Student: How does a small protein grip a surface that combines an exposed strand edge, aromatic rings and scattered charges? That is the problem posed by this site on a YbgC/FadM family acyl-CoA thioesterase from Pseudomonadota.

The target sequence: MRVRVYYEDTDAGGIVYYANYLRFFERARTDWLRAMGLNHRELASTEGLGLVVRDCAVRYLRPARLDDLLSVEVGLADPAADVGRASLRFAQRALLADESSGGGEVVLATGSVRVACIHQASGRPASLPGALLARLSEQIPAHSGADGTTPDGTARQQ

The starting 66-residue minibinder: MSEADEVEWGASVKDDDGSSSLSVMIPLERLRAMTDEELERFLRDLAEVFAEFLREQIERIAARRR

Here is the predicted structure of the unmutated complex.
């Protein structure tokens, strides 16, 4: 996803507000999910479900400035570990696009986000739609050893 | 003195369904390089990052209380 930095994105010093990176990442996640067949409005209206942020980590490495062109990237770093029954974990990066960087890779921010599926009426945890889980399992490499082995009593969440 | 060190701020919210967390990190050398004016803007911007996270958690929790 490409983002041009405008006046509205910057503080008085001409530097992109750090909070805006969270908004850029959210837009990129929304686009990624749409490509996988998940539409937030339909999820809400048909299933009564929503996605909420549970865990967020962000590293702010270098500033971005007015008129910079950013490349915002999101995805699953390890789909076998990152796809849960009720949650997804995204790896996220914001980079200066080549047009702004002069050809080198300039990483501005990195992050991760776990989103959890909830019932909107109650706010309680819900399973992700089966169609989405099936779609994501098709994207996982064919190596059967990449899925978790049959859970033993010690492999639970700790 | 380590220039590879990072400064980290965190917040967490615990409710009946578990916890939610925010972690924000910046290289120490970047903080040290800020002018007083840059630091003041950074502090206000950081506060907004935390406020947005906390606002989202409060709204989620409030929706559960019917």
């Amino acid at each position: 996803m490409r983002v041009r930095v405008y006046y509205e994105d910057t503080d008085a010093g001409g530097i992109v507000y750090y909070a805006n990176y969270l908004r850029f990442f959210e837009r990129a996640r929304t686009d990624w999910l749409r490509a996988m067949g998940l539409n937030h409005r339909e999820l809400a209206s048909t299933e009564g479900l929503g996605l909420v942020v549970r865990d967020c980590a962000v590293r702010y490495l270098r500033p971005a400035r007015l008129d910079d062109l950013l490349s915002v990237e999101v995805g699953l770093a390890d789909p076998a570990a990152d796809v849960g029954r009720a949650s997804l974990r995204f790896a996220q990066r914001a980079l200066l696009a080549d047009e702004s960087s002069g050809g080198g890779e300039v990483v501005l921010a990195t992050g991760s986000v776990r989103v959890a599926c909830i019932h909107q009426a109650s706010g309680r945890p819900a399973s992700l739609p089966g169609a989405l889980l099936a779609r994501l399992s098709e994207q996982i490499p064919a190596h059967s050893g990449a899925d978790g082995t049959t859970p033993d009593g010690t492999a639970r969440q700790q | 003195m380590s220039e590879a060190d990072e400064v980290e701020w965190g917040a967490s919210v615990k409710d009946d369904d578990g916890s939610s967390s925010l972690s924000v990190m910046i290289p120490l050398e970047r903080l040290r390089a800020m002018t007083d004016e840059e630091l003041e803007r950074f502090l206000r911007d950081l506060a907004e990052v935390f406020a947005e996270f906390l606002r989202e958690q409060i709204e989620r929790i409030a929706a559960r209380r019917r």

Tutor: The binder's second strand pairs with the target backbone from R54 to Y60, while its helices meet the target around Y18. All structures and binding effects here are computed predictions, not measurements.

Student: What does V24L+D45Q do to binding?

Tutor: Predicted binding is about unchanged, so the starting design remains the current lead. On the binder's second strand, L24 loses valine's contact with target Y60. On its second helix, D45 touches target Y17 and Y18 and hydrogen-bonds to the Y18 and A19 backbone; Q45 keeps the Y18 contacts and bonds to target D11. The pose also shifts, blurring each mutation's role.

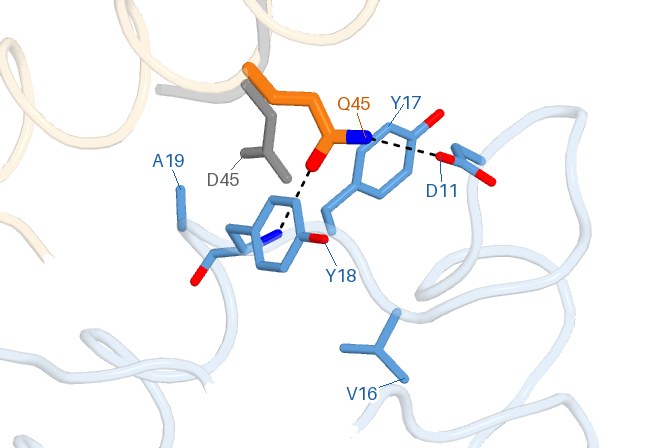
D45Q, with the old side chain gray, the new one orange, and target D11, Y17, Y18 and A19 blue. In every panel, a dashed line is a polar contact in that particular model; the text goes by what most predictions agree on, which may be fewer bonds.

Student: Is P27A+D45Q stronger or weaker than the current lead?

Tutor: Weaker, by prediction. Binder P27, on the second strand, rests against target L61, and alanine loses that contact. Q45 again reaches target D11 in an altered pose. Proline may help seat the strand, but this pair cannot establish that.

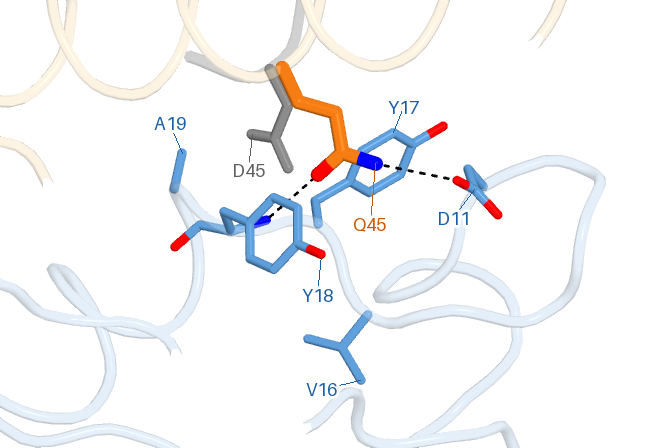
D45Q beside target D11, Y17, Y18 and A19.

Student: Does V24L alone improve binding?

Tutor: No, modelled binding stays about the same. Leucine keeps target Y60 and adds V58, while binder R60 loses target V52. The larger side chain seems to fit without benefit, so valine stays.

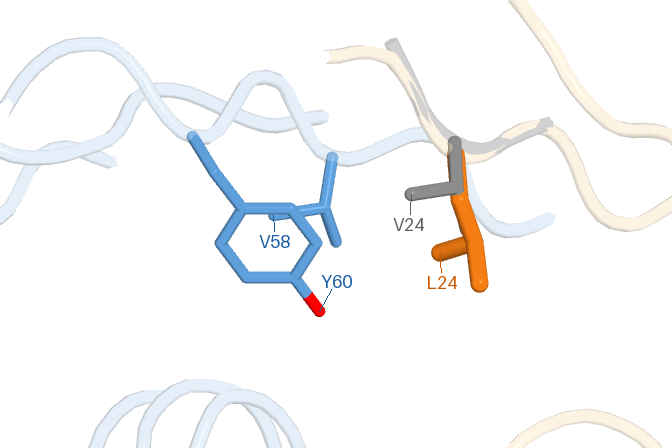
V24L with target V58 and Y60.

Student: What consequence does D45Y have?

Tutor: Predicted binding becomes much weaker. No reliable pose emerges, so there are no new contacts to read. Perhaps a bulky ring cannot fit where aspartate meets the target's Y18 and A19 backbone.

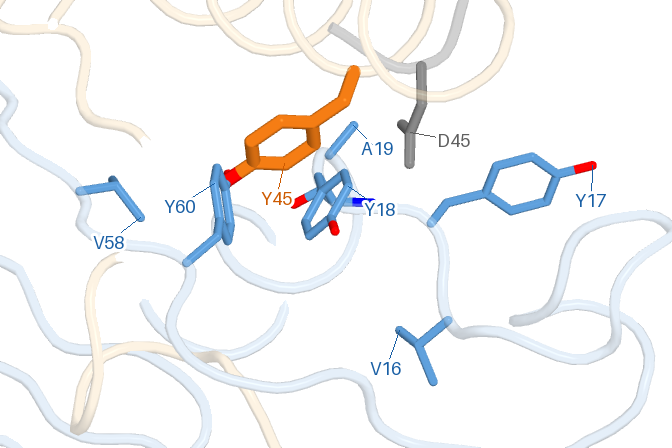
D45Y laid onto the earlier design's pose, near target Y17, Y18, A19 and Y60.

Student: Is S21T+L46F stronger or weaker?

Tutor: It is predicted to be weaker. Binder S21 pairs with the backbone of target R54 and C56 and hydrogen-bonds to D55; in the changed pose, T21 holds none of these. Position 46, on the binder's second helix, has no consistent target contact before or after. Either mutation could be responsible.

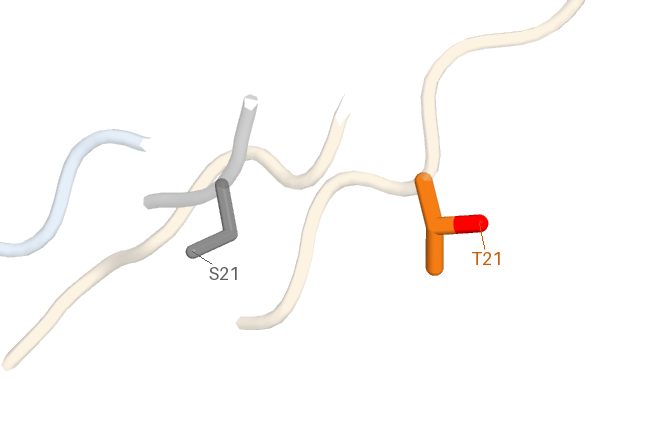
S21T, with the old binder laid onto the new pose and no target residue close enough to draw.

Student: Does S20D help?

Tutor: No, computed binding is far worse. Binder S20, on the pairing strand, touches and hydrogen-bonds to target R54. Aspartate might seem a natural partner for arginine, yet the variant cannot be placed with confidence, and the contacts don't explain why.

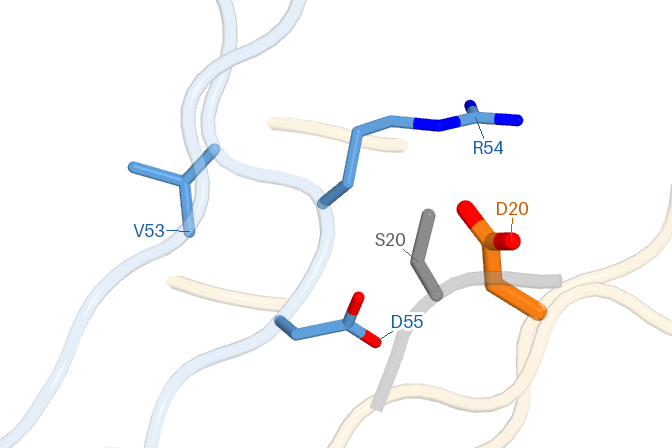
S20D laid onto the earlier design's pose, beside target V53, R54 and D55.

Student: How does S23D affect binding?

Tutor: It weakens in the prediction. Binder S23 sits mid-strand, pairing with the backbone of target V58 and C56 and touching A57. With aspartate, the pose changes and those contacts vanish. Aspartate generally favors strands poorly, and it may also be too large here.

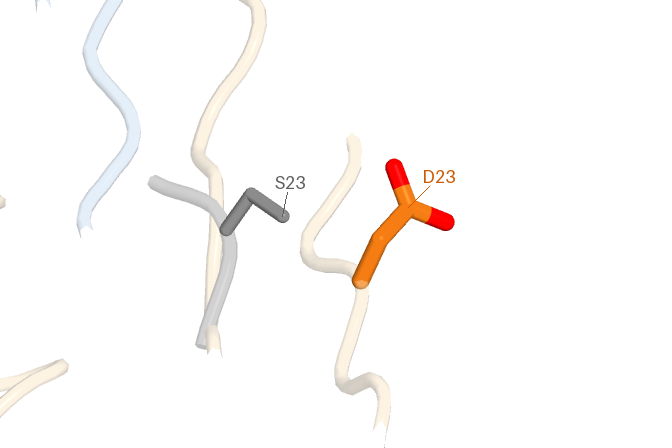
S23D, with the old binder laid onto the new pose and no target residue within drawing range.

Student: Is V49I+A63L stronger or weaker than the current lead?

Tutor: Stronger, by prediction, and it becomes the current lead. Both mutations lie on the binder's second helix. V49 touches target Y18 and A19, whereas I49 reaches A19, L22 and Y60. Binder A63 only grazes target A121, whereas L63 rests against G123. Extra nonpolar packing plausibly outweighs two losses: binder D45's bond to target A19 and binder R60's contact with target V52. Neither mutation can take the credit alone.

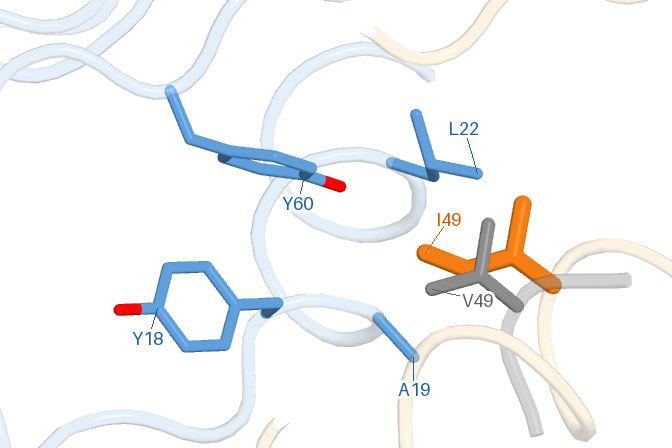
V49I among target Y18, A19, L22 and Y60.

Student: Does R60Q make it bind better?

Tutor: Yes, predicted binding goes up, and the mutation joins the current lead. Binder R60, on the second helix, lies against target R54, putting two positive charges together. Neutral glutamine just brushes target V52, R54, I118 and G123, so relief of repulsion is a reasonable inference. Elsewhere, binder I49 gains target Y18, binder S20 loses its bond to target R54, and binder R64 now neighbors target R54 instead of R124.

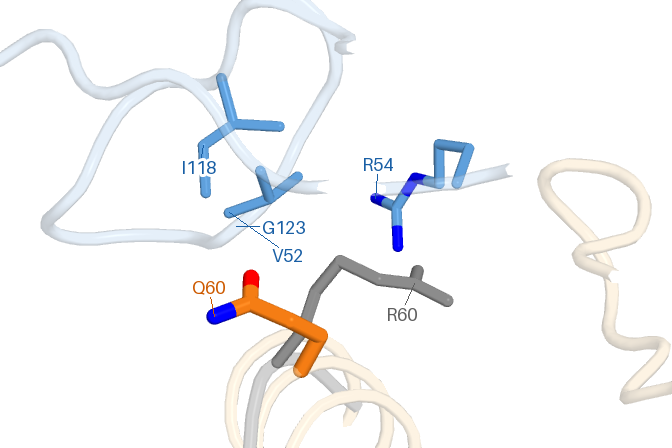
R60Q with target V52, R54, I118 and G123.

Student: What follows from F42W+R66I?

Tutor: Modelled binding becomes weaker. On the binder's second helix, W42 keeps phenylalanine's contact with target Y18 and adds Y60, but binder R30 stops packing against target Y18 and P63. At the binder's tail, I66 loses arginine's faint touch on target A121. Tryptophan may crowd its neighbor, though the two mutations aren't separated.

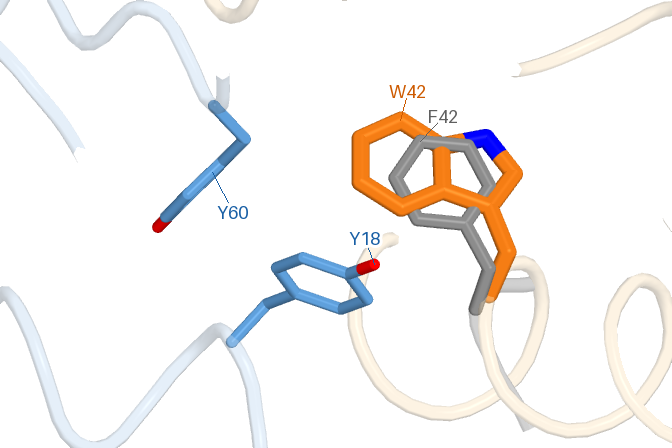
F42W beside target Y18 and Y60.

Student: Is D45Q alone stronger or weaker than the current lead?

Tutor: Stronger in the prediction, so it is carried forward. Glutamine preserves aspartate's packing against target Y17 and Y18 and its bond to the Y18 backbone, and adds a hydrogen bond to target D11. A longer, neutral amide probably suits that acidic neighbor, even though salt bridges from binder R41 to target D11 and binder E48 to target R23 disappear. The earlier pairs make the same bond without a gain, so accompanying mutations or the surrounding design apparently matter.

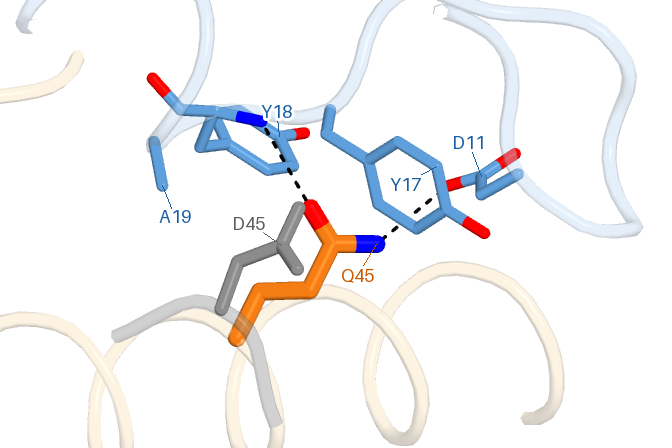
D45Q with target D11, Y17, Y18 and A19.

Student: Does S21T alone improve things?

Tutor: No, expected binding stays about the same, and serine is kept. Threonine also carries a hydroxyl and makes the same bonds to target R54, D55 and C56.

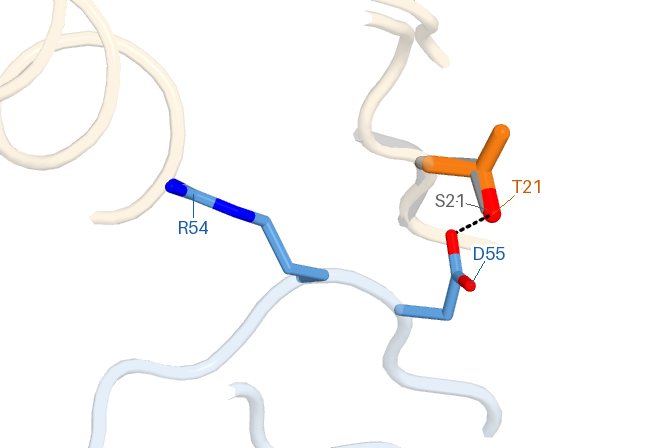
S21T beside target R54 and D55.

Student: What does R30Y+L46F do?

Tutor: Predicted binding weakens. R30, on the binder's first helix, hydrogen-bonds to target Y18 and the Y60 backbone and lies against Y18, R62 and P63. Tyrosine retains only P63. Binder F46 now touches target Y18, A19 and Y60, but binder D17 loses its salt bridge to target R124, and binder E38 approaches the like-charged target D11. Losing arginine's bonds may contribute, but its share is unclear.

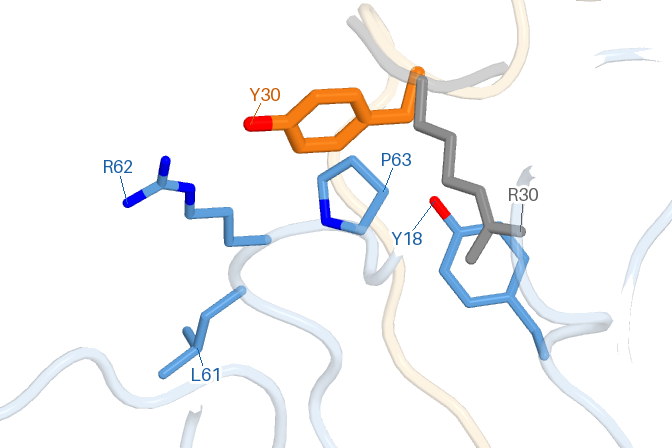
R30Y, with the old binder laid onto the new pose, near target Y18, L61, R62 and P63.

Student: Is E6Q+M25A stronger or weaker?

Tutor: Neither; it is computed to be on par, and the current lead stands. On the binder's first strand, Q6 replaces glutamate's salt bridge to target R59 with a hydrogen bond. On the second, A25 keeps methionine's backbone pairing with target V58 and Y60 and still touches R59. Neither original side chain appears essential.

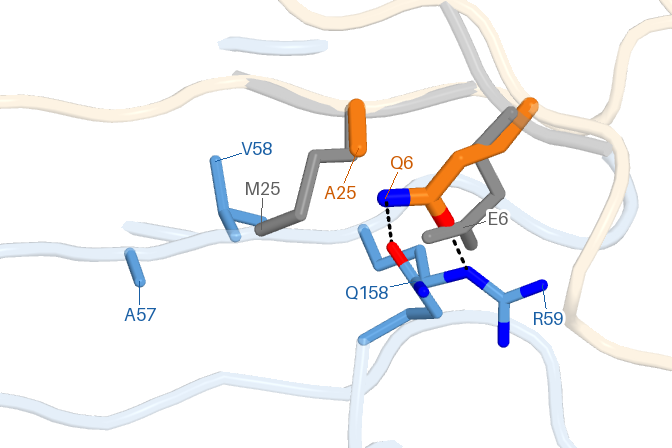
E6Q+M25A near target A57, V58 and R59.

Student: Does L46F alone help?

Tutor: No, predicted binding is far worse. Unlike leucine, phenylalanine contacts target Y18 and Y60, but binder V24 loses target V58, and binder D17 loses its bridge to target R124. The ring may disturb how helix and strand sit together, which fits the decline in every variant containing it.

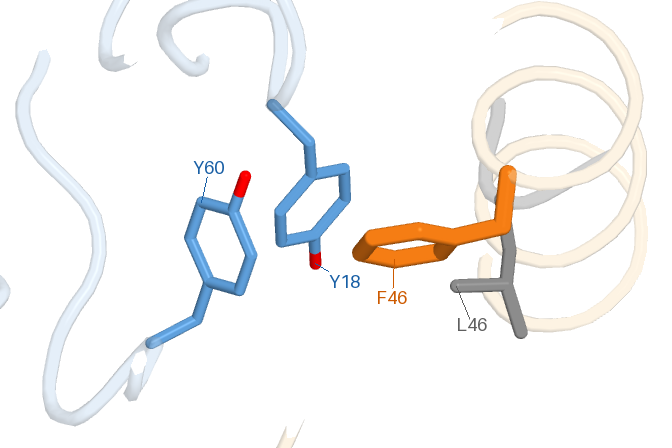
L46F beside target Y18 and Y60.

Student: What consequence does S23V have?

Tutor: Modelled binding becomes much weaker. The pose changes, and valine loses serine's contacts with target C56, A57 and V58. Valine normally favors strands, so taken with S23D, this suggests a need for serine's small size or hydroxyl.

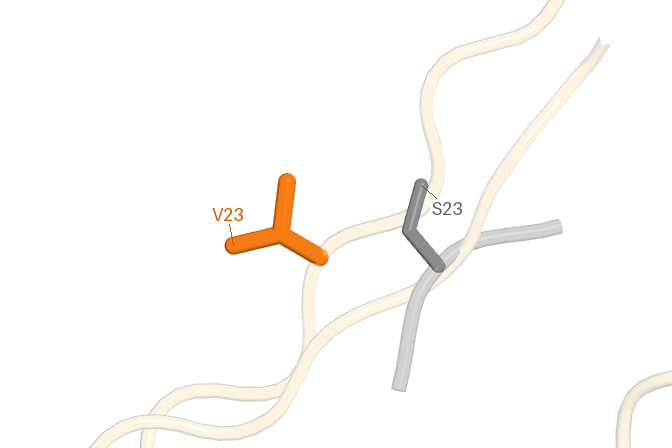
S23V, with the old binder laid onto the new pose and no target residue near enough to show.

Student: Which design comes out best overall?

Tutor: The one carrying D45Q+V49I+R60Q+A63L. It is predicted to bind far better than the start, with a confidently modelled interface.

Its sequence: MSEADEVEWGASVKDDDGSSSLSVMIPLERLRAMTDEELERFLRQLAEIFAEFLREQIEQIALRRR

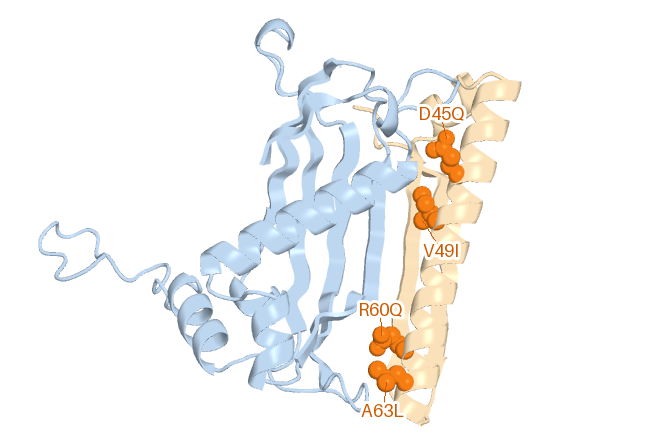
The final complex, with the target pale blue, the binder pale orange, and side chains that differ from the start as orange spheres.

Student: So what does this target want from a binder?

Tutor: The predictions favor a strand paired along target R54 to Y60 through binder positions 21, 23 and 25. Serine is preferred at 20 and 23, while 21 accepts threonine, 24 leucine and 25 apparently alanine.

Around target Y18, they favor the binder's hydrogen-bonding R30, aromatic F42 and a neutral amide at 45 that reaches target D11. Along the second helix, they favor nonpolar I49 and L63 together, and neutral Q60 near the target's V52 and positive R54.

They disfavor aspartate at binder position 20, aspartate or valine at 23, tyrosine at 45 and phenylalanine at 46. P27A, R30Y, F42W and R66I also deserve caution, though each appears only in a pair. An added contact seems to pay only when the strand and helices stay well seated.